# Mutating a helical minibinder against a bacterial POTRA domain-containing protein

Target sequence: MFKGLLESESLLNLDILSELEIIGSHQEFFPEQKTKIVTVNKLKISDQKIKLVIDLISKKYIKPEWYALFWDNKIVYVVFEDTIFKLKNTNPWDLSEIKLLTKYATSNGILKKHIDEMRLTMINFDSPRANNSLTNR

Starting minibinder: GMREVIRKFERFHRLINEGENGRAADVLESIEGDVLEMLKTARGQEKENLETTLEFTRFLQRTLAALDFESIEANIERFIDWAKRLVN

Modelled complex:
């Protein structure tokens, strides 16, 4: 079973959300971004569906310079337009894996702090405040 | 000015934490009034900052009306910190 974080505003088309199990949703206000209001959707996705879902998001739905985050106990998927990073879910992260992810994300407009805080974001998934570190738009 | 608006956002937050939702809504209306008055003469960056503050105030009004305390709590401290940087 995978947990997922997907922001509505990251999507070219919202239709995919009606096909996903959303277990929670809330809004974030970012005063310094062009997109000031972001709707954070918390998802639950079966092991059997995860690869289909992340491929679909990456290839057809997610906007450039946004990303989505999906994980279980063993694997973290970081999903960008046309690119998916797969990391071992270890603490600390594998150094080569996190270095490559960080370089790619920052080259694509994502603040380094969002990658640095990725573990905290995942831990706080069940918290009312586990939400705003995926984007800096 | 903006320092007083910030103090009102802090009061709003305290009232929400105390469960005083009606009083919290009154504070948001007071903030809205102050910001709209300041906007009458604001220019440039100050105007943009006040427009953002108005947008946030209205965001909080909608989220409080919907009893969406998760969205209020997720955002209030981040916004106050941003606003404090404007008056440094």
């Amino acid at each position: 079973m995978f947990k997922g974080l997907l922001e509505s505003e990251s999507l070219l088309n919202l239709d995919i959300l009606s096909e996903l199990e959303i277990i929670g949703s809330h809004q974030e206000f970012f005063p310094e971004q062009k997109t000031k209001i972001v709707t954070v959707n918390k998802l639950k996705i079966s092991d059997q569906k995860i690869k289909l879902v992340i491929d679909l998001i990456s290839k057809k739905y997610i906007k450039p310079e946004w990303y989505a985050l999906f994980w279980d106990n063993k694997i973290v998927y970081v999903v960008f337009e046309d690119t998916i990073f797969k990391l071992k879910n270890t603490n600390p992260w594998d150094l080569s894996e996190i270095k490559l992810l960080t370089k790619y994300a920052t080259s694509n407009g994502i603040l380094k702090k969002h990658i640095d805080e990725m573990r905290l974001t995942m831990i706080n998934f069940d918290s009312p405040r586990a939400n705003n570190s995926l984007t800096n738009r | 000015g903006m320092r007083e608006v910030i103090r009102k956002f802090e009061r709003f937050h305290r009232l929400i934490n105390e469960g005083e939702n009606g009083r919290a809504a009154d504070v948001l209306e007071s903030i809205e009034g102050d910001v709209l008055e300041m906007l009458k003469t604001a220019r440039g960056q100050e105007k943009e900052n006040l427009e953002t503050t108005l947008e946030f105030t209205r965001f909080l009004q909608r989220t409080l009306a919907a009893l969406d305390f998760e969205s209020i709590e997720a955002n209030i401290e981040r916004f106050i910190d941003w606003a404090k940087r404007l008056v440094n």

The site centred on target residues H26 to E32, a strand running into a loop, with K36, I37, K42 and R129 nearby. Binder helices 3 and 4 covered it, gathering several side chains around the target's F29. All structures and binding outcomes here were predicted by computation, not measured. Each design was made from, and compared with, the baseline: the best sequence up to that point.

## 1. Positions 56, 59 and 75

Mutating F to M at position 56, F to W at 59 and N to Y at 75 ranked far lower. All three original residues had touched the target's F29, and N75 had hydrogen-bonded to the target backbone. No reliable pose emerged, leaving the cause unresolved.

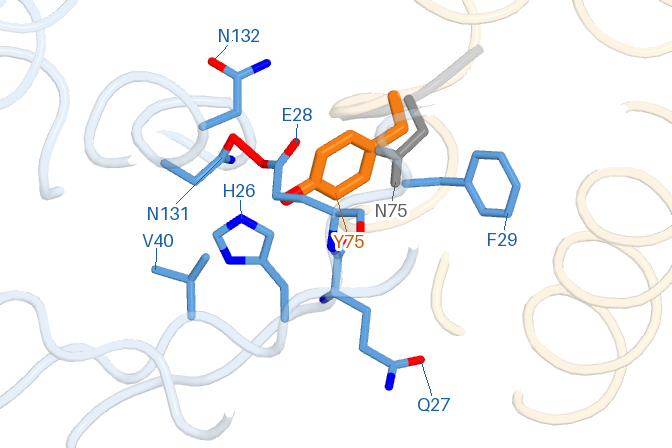
N to Y at 75, overlaid on the earlier pose near target Q27, E28 and F29, with the old side chain gray, the new orange and target residues blue. Throughout, dashed lines are the polar contacts of just the one model drawn; the text counts only contacts that most of the models share.

## 2. Positions 55, 56 and 74

With E to W at position 55, F to L at 56 and A to R at 74, predicted affinity decreased sharply. The binder could not be placed with confidence. Losing the ring at 56, which had lain against target F29, was one possible cause, and crowding by the larger residues another.

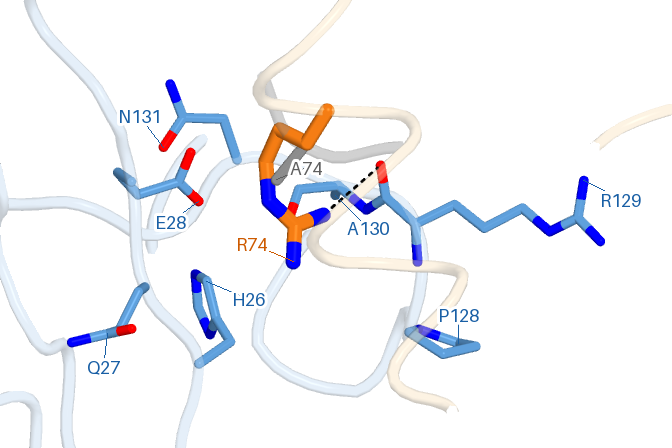
A to R at 74, near target H26, E28 and R129.

## 3. Positions 56, 74 and 75

F to R at position 56, A to E at 74 and N to Q at 75 ranked much lower. Again the pose was uncertain. Arginine may have suited the nonpolar ring of target F29 poorly, while glutamine's extra carbon may have misplaced the hydrogen-bonding amide.

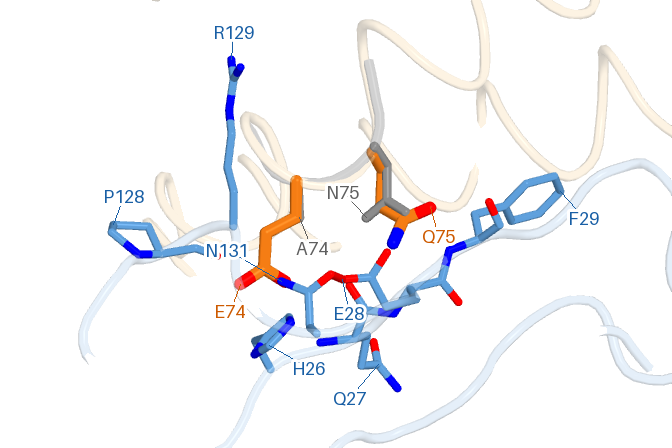
N to Q at 75 and A to E at 74, overlaid on the earlier pose near target H26 to F29.

## 4. Positions 55 and 74

E to Q at position 55 with A to F at 74 left the ranking about level. Glutamine kept target F29 and reached K36, and phenylalanine settled against target H26, which alanine had only grazed. Binder R78 lost its backbone hydrogen bond, perhaps offsetting these gains. The starting sequence remained the baseline.

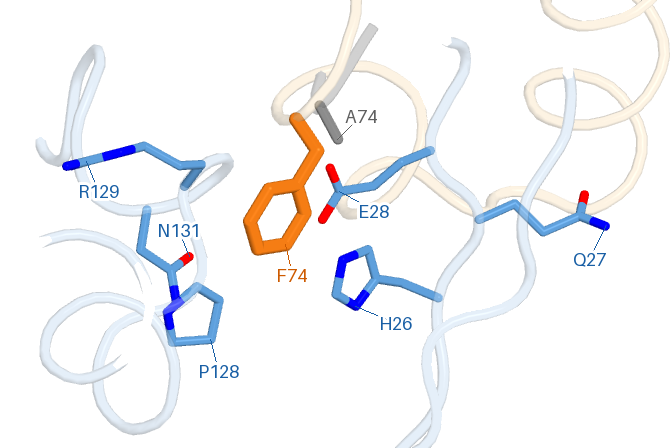
A to F at 74, near target H26 and E28.

## 5. Positions 17, 55 and 73

Predicted affinity increased with N to D at position 17, E to L at 55 and E to Y at 73. D17 formed a salt bridge with target R129, while Y73 gave up a bridge to that arginine and packed against it instead. Leucine extended the contacts at 55 from target F29 to K36 and I37. Binder I16 and N21 also gained hydrogen bonds to target N132. All three mutations entered the baseline.

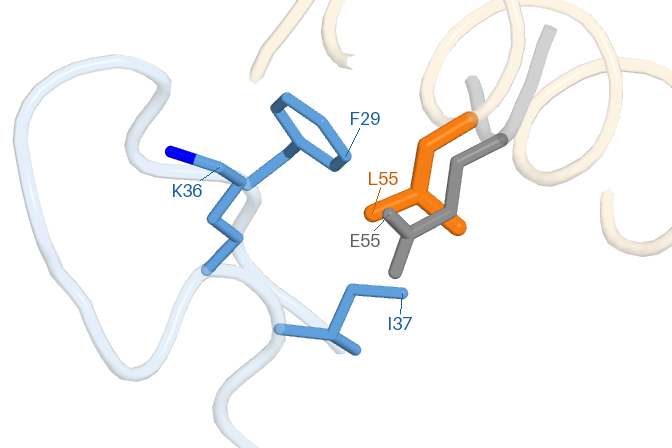
E to L at 55, beside target F29, K36 and I37.

## 6. Positions 17 and 73

D to T at position 17 with Y to E at 73 ranked lower. Neither replacement held target R129, and the hydrogen bonds to target N132 vanished. Since L55 was still present, the result suggested that D17, Y73 or both had contributed to the previous gain.

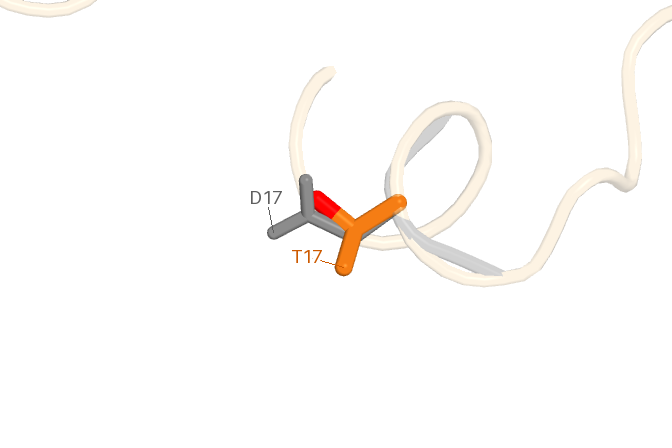
D to T at 17, with the old binder overlaid on the new pose and no target residue near enough to draw.

## 7. Positions 58 and 75

R to Y at position 58 with N to S at 75 ranked higher. Serine kept the hydrogen bond to the backbone of target F29, though not the one to Q27. Meanwhile binder R62 bonded to target Q27, A74 met E28 and R78 reached P31, so the smaller residue may have allowed a closer fit. Position 58 had no lasting contact before or after, but an indirect effect remained possible. Both mutations were carried forward.

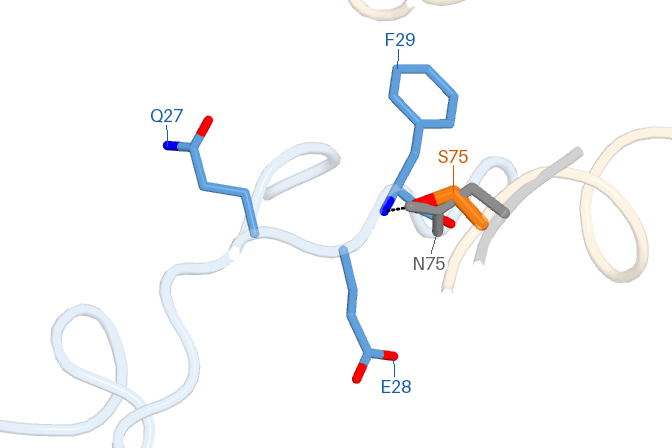
N to S at 75, beside target Q27, E28 and F29.

## 8. Positions 59 and 77

F to E at position 59 and E to K at 77 decreased predicted affinity. Phenylalanine had spanned target Q27, F29 and I37, whereas glutamate reached only I37. Position 77 stayed off the target, making the lost ring the likelier cause.

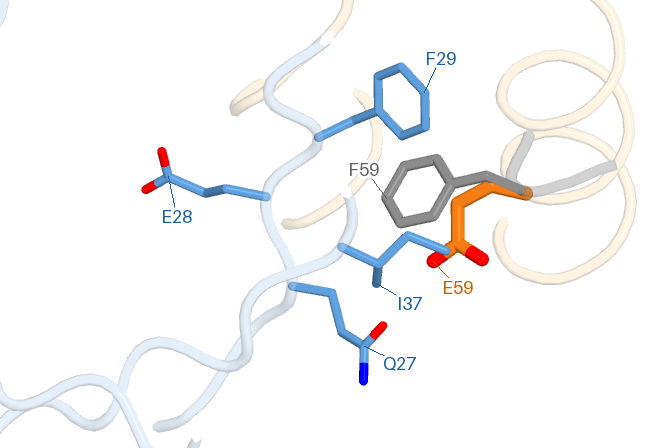
F to E at 59, near target Q27, F29 and I37.

## 9. Positions 70, 74 and 77

The design with E to A at position 70, A to G at 74 and E to P at 77 ranked far lower. Alanine could keep neither the salt bridge to target K42 nor the hydrogen bond to H26, and the pose moved. Glycine and proline may also have destabilized helix 4.

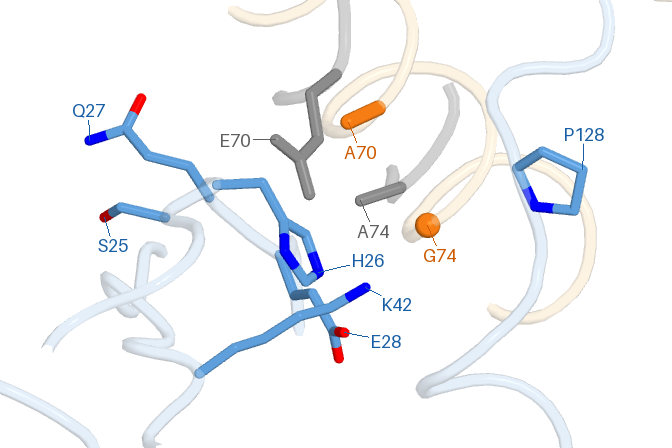
E to A at 70 and A to G at 74, near target H26, E28 and K42.

## 10. Positions 17, 55 and 56

Predicted affinity decreased greatly after D to N at position 17, L to A at 55 and F to P at 56. D17 had by then only brushed the target. A55 and P56 still touched target F29, but A55 lost K36, and binder T52 lost F29, P31 and K36. Proline plausibly distorted that stretch of helix 3.

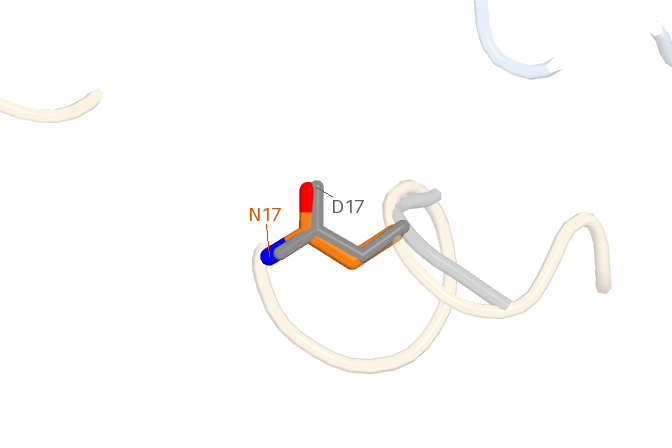
D to N at 17, with the old binder overlaid on the new pose and no target residue within drawing range.

## 11. Positions 13, 55 and 74

H to R at position 13, L to I at 55 and A to P at 74 scarcely changed the ranking. Position 13 stayed clear of the target, I55 retained target F29 but not K36, and proline met E28 as alanine had. Binder E70 lost its hydrogen bond to target H26, while small gains appeared elsewhere. The baseline stayed at design 7.

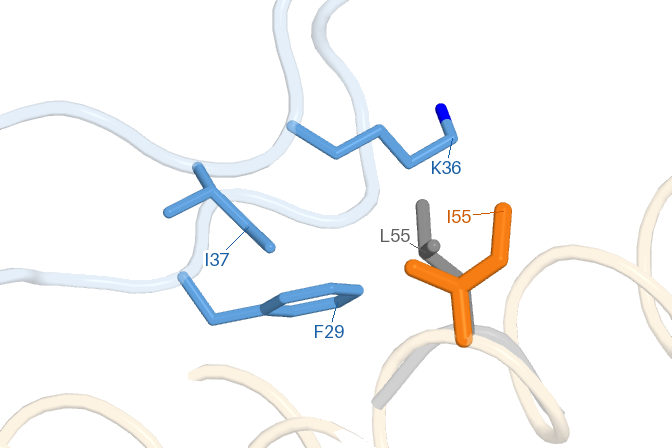
L to I at 55, near target F29, K36 and I37.

## 12. Positions 55 and 73

Predicted affinity held roughly steady with L to E at position 55 and Y to F at 73. Phenylalanine preserved the packing against target R129 and N132, suggesting that the tyrosine hydroxyl was dispensable. Glutamate kept target F29 and lost K36 at little apparent cost. Neither mutation was adopted.

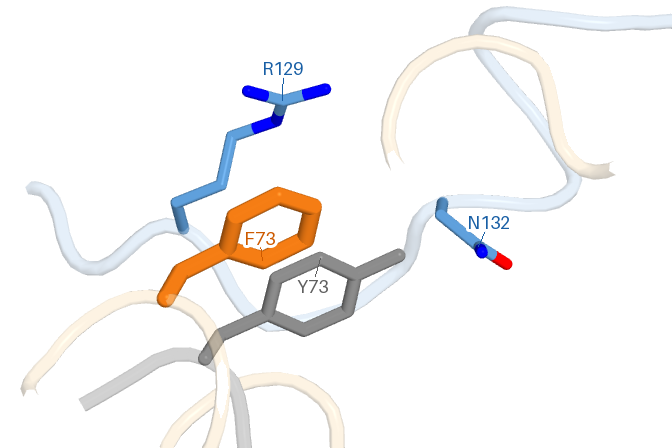
Y to F at 73, beside target R129 and N132.

## 13. Positions 59, 69 and 73

F to I at position 59, F to Y at 69 and Y to V at 73 ranked far lower. Isoleucine lost target Q27 and F29, and valine lost N132, while position 69 gave up only a marginal contact. The branched side chains apparently could not cover what the rings had.

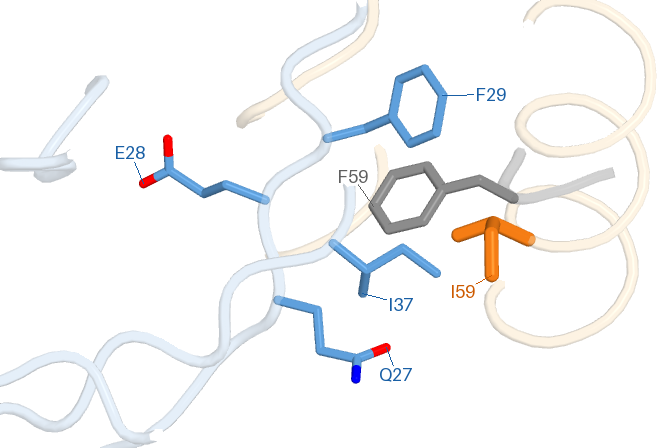
F to I at 59, near target Q27, F29 and I37.

## 14. Positions 52 and 62

T to V at position 52 with R to Y at 62 ranked about the same. Valine, shaped much like threonine, kept target F29, P31 and K36. Tyrosine gave up the hydrogen bond to target Q27, which therefore seemed inessential. The baseline was unchanged.

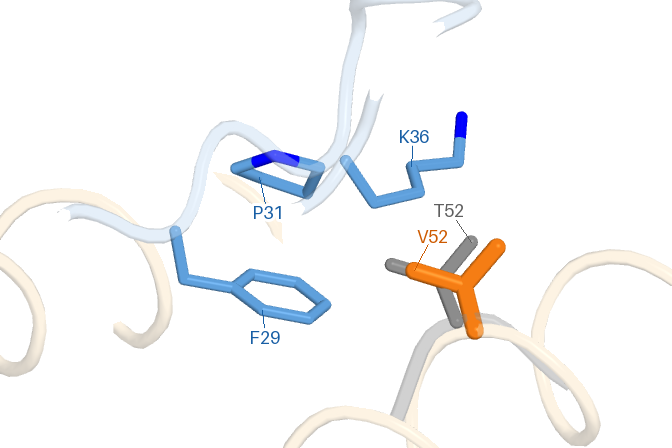
T to V at 52, beside target F29, P31 and K36.

## 15. Positions 73, 74 and 77

Y to M at position 73, A to L at 74 and E to Y at 77 decreased predicted affinity. Flexible methionine held neither target R129 nor N132, a loss that probably outweighed leucine's added contact with H26. Y77 found no steady partner.

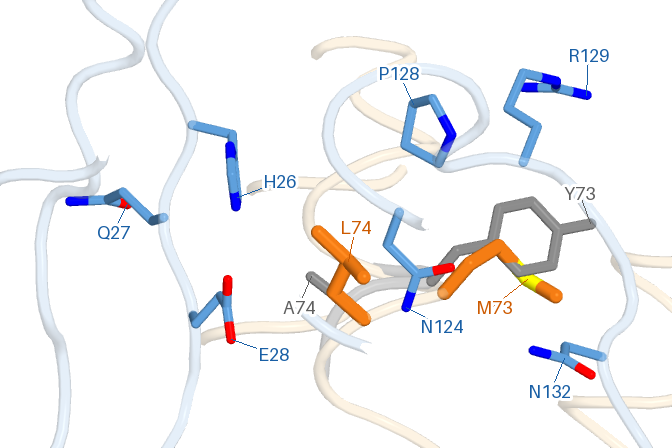
A to L at 74 and Y to M at 73, near target H26, E28, R129 and N132.

## 16. Positions 71 and 75

With S to A at position 71 and S to Y at 75, the design ranked much lower. The serines had bonded to the backbone of target Q27 and F29, respectively. No dependable pose remained, perhaps because alanine lacked a hydroxyl and tyrosine was too large.

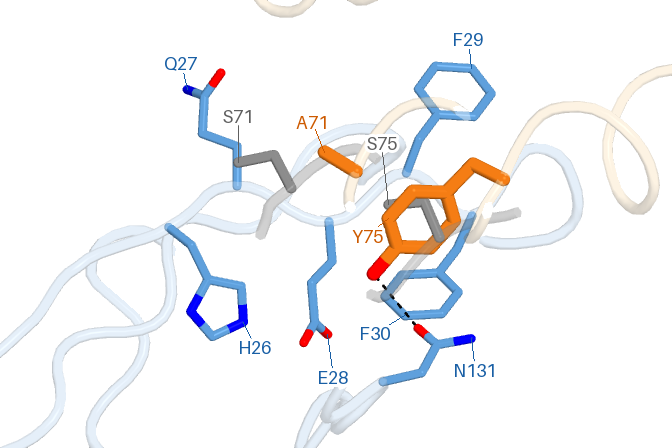
S to Y at 75 and S to A at 71, near target Q27, E28 and F29.

## 17. Positions 71 and 75

S to N at position 71 with S to A at 75 brought a large decrease in predicted affinity. Asparagine still bonded to the backbone of target Q27, but alanine lost the bond to F29. The binder shifted, and its E70 left target H26 and K42. Either the extra bulk or the missing hydroxyl could have upset the fit.

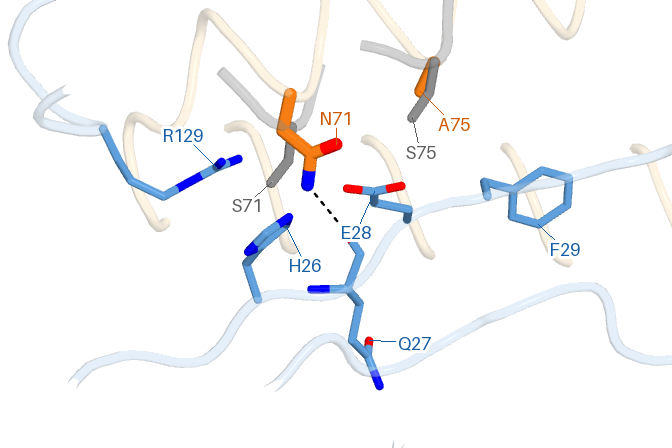
S to N at 71 and S to A at 75, with the old binder overlaid on the new pose near target H26 to F29.

## 18. Positions 69, 70 and 74

F to L at position 69, E to Q at 70 and A to R at 74 ranked lower. L69 reached target L134, and R74 added packing against H26 and a backbone hydrogen bond to N124. Neutral glutamine, however, lost the salt bridge to target K42 and the hydrogen bond to H26, which probably mattered more.

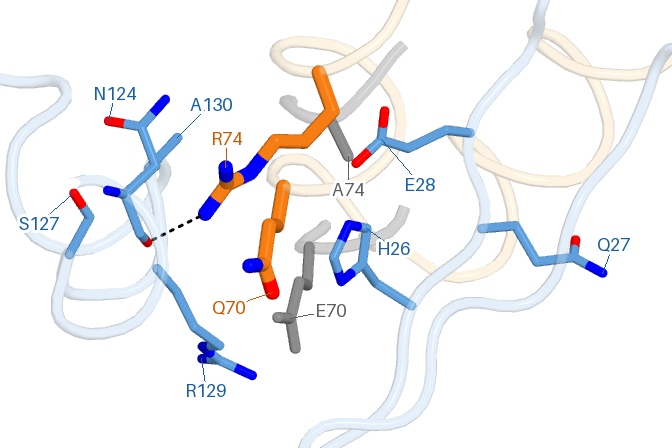
A to R at 74 and E to Q at 70, near target H26, E28 and N124.

## What the predictions favor

Design 7 was the best overall and ranked far higher than the start. It carried D17, L55, Y58, Y73 and S75.

Final minibinder: GMREVIRKFERFHRLIDEGENGRAADVLESIEGDVLEMLKTARGQEKENLETTLLFTYFLQRTLAALDFESIYASIERFIDWAKRLVN

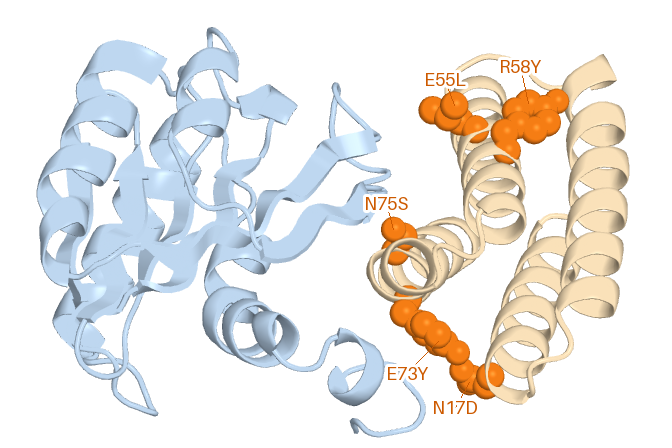
The final complex, with the target pale blue, the binder pale orange and side chains that differ from the start as orange spheres.

Because mutations came in groups, individual preferences are inferences. The predictions favor phenylalanines at binder positions 56 and 59 around target F29, and small hydrogen-bonding residues at 71 and 75, best seen with two serines, against the strand's backbone. They also favor glutamate at 70 for target K42 and H26, and an aromatic ring at 73 for R129 and N132. Binder R78, F79, W82 and R85 covered target E28 to E32 with salt bridges and packing, but were never varied.

Binder positions 52, 55, 62 and 74 tolerated some substitutions. The changes to avoid are replacing the rings at 56, 59 or 73 with non-aromatic residues, removing the charge at 70, and putting a bulky or purely nonpolar side chain at 75.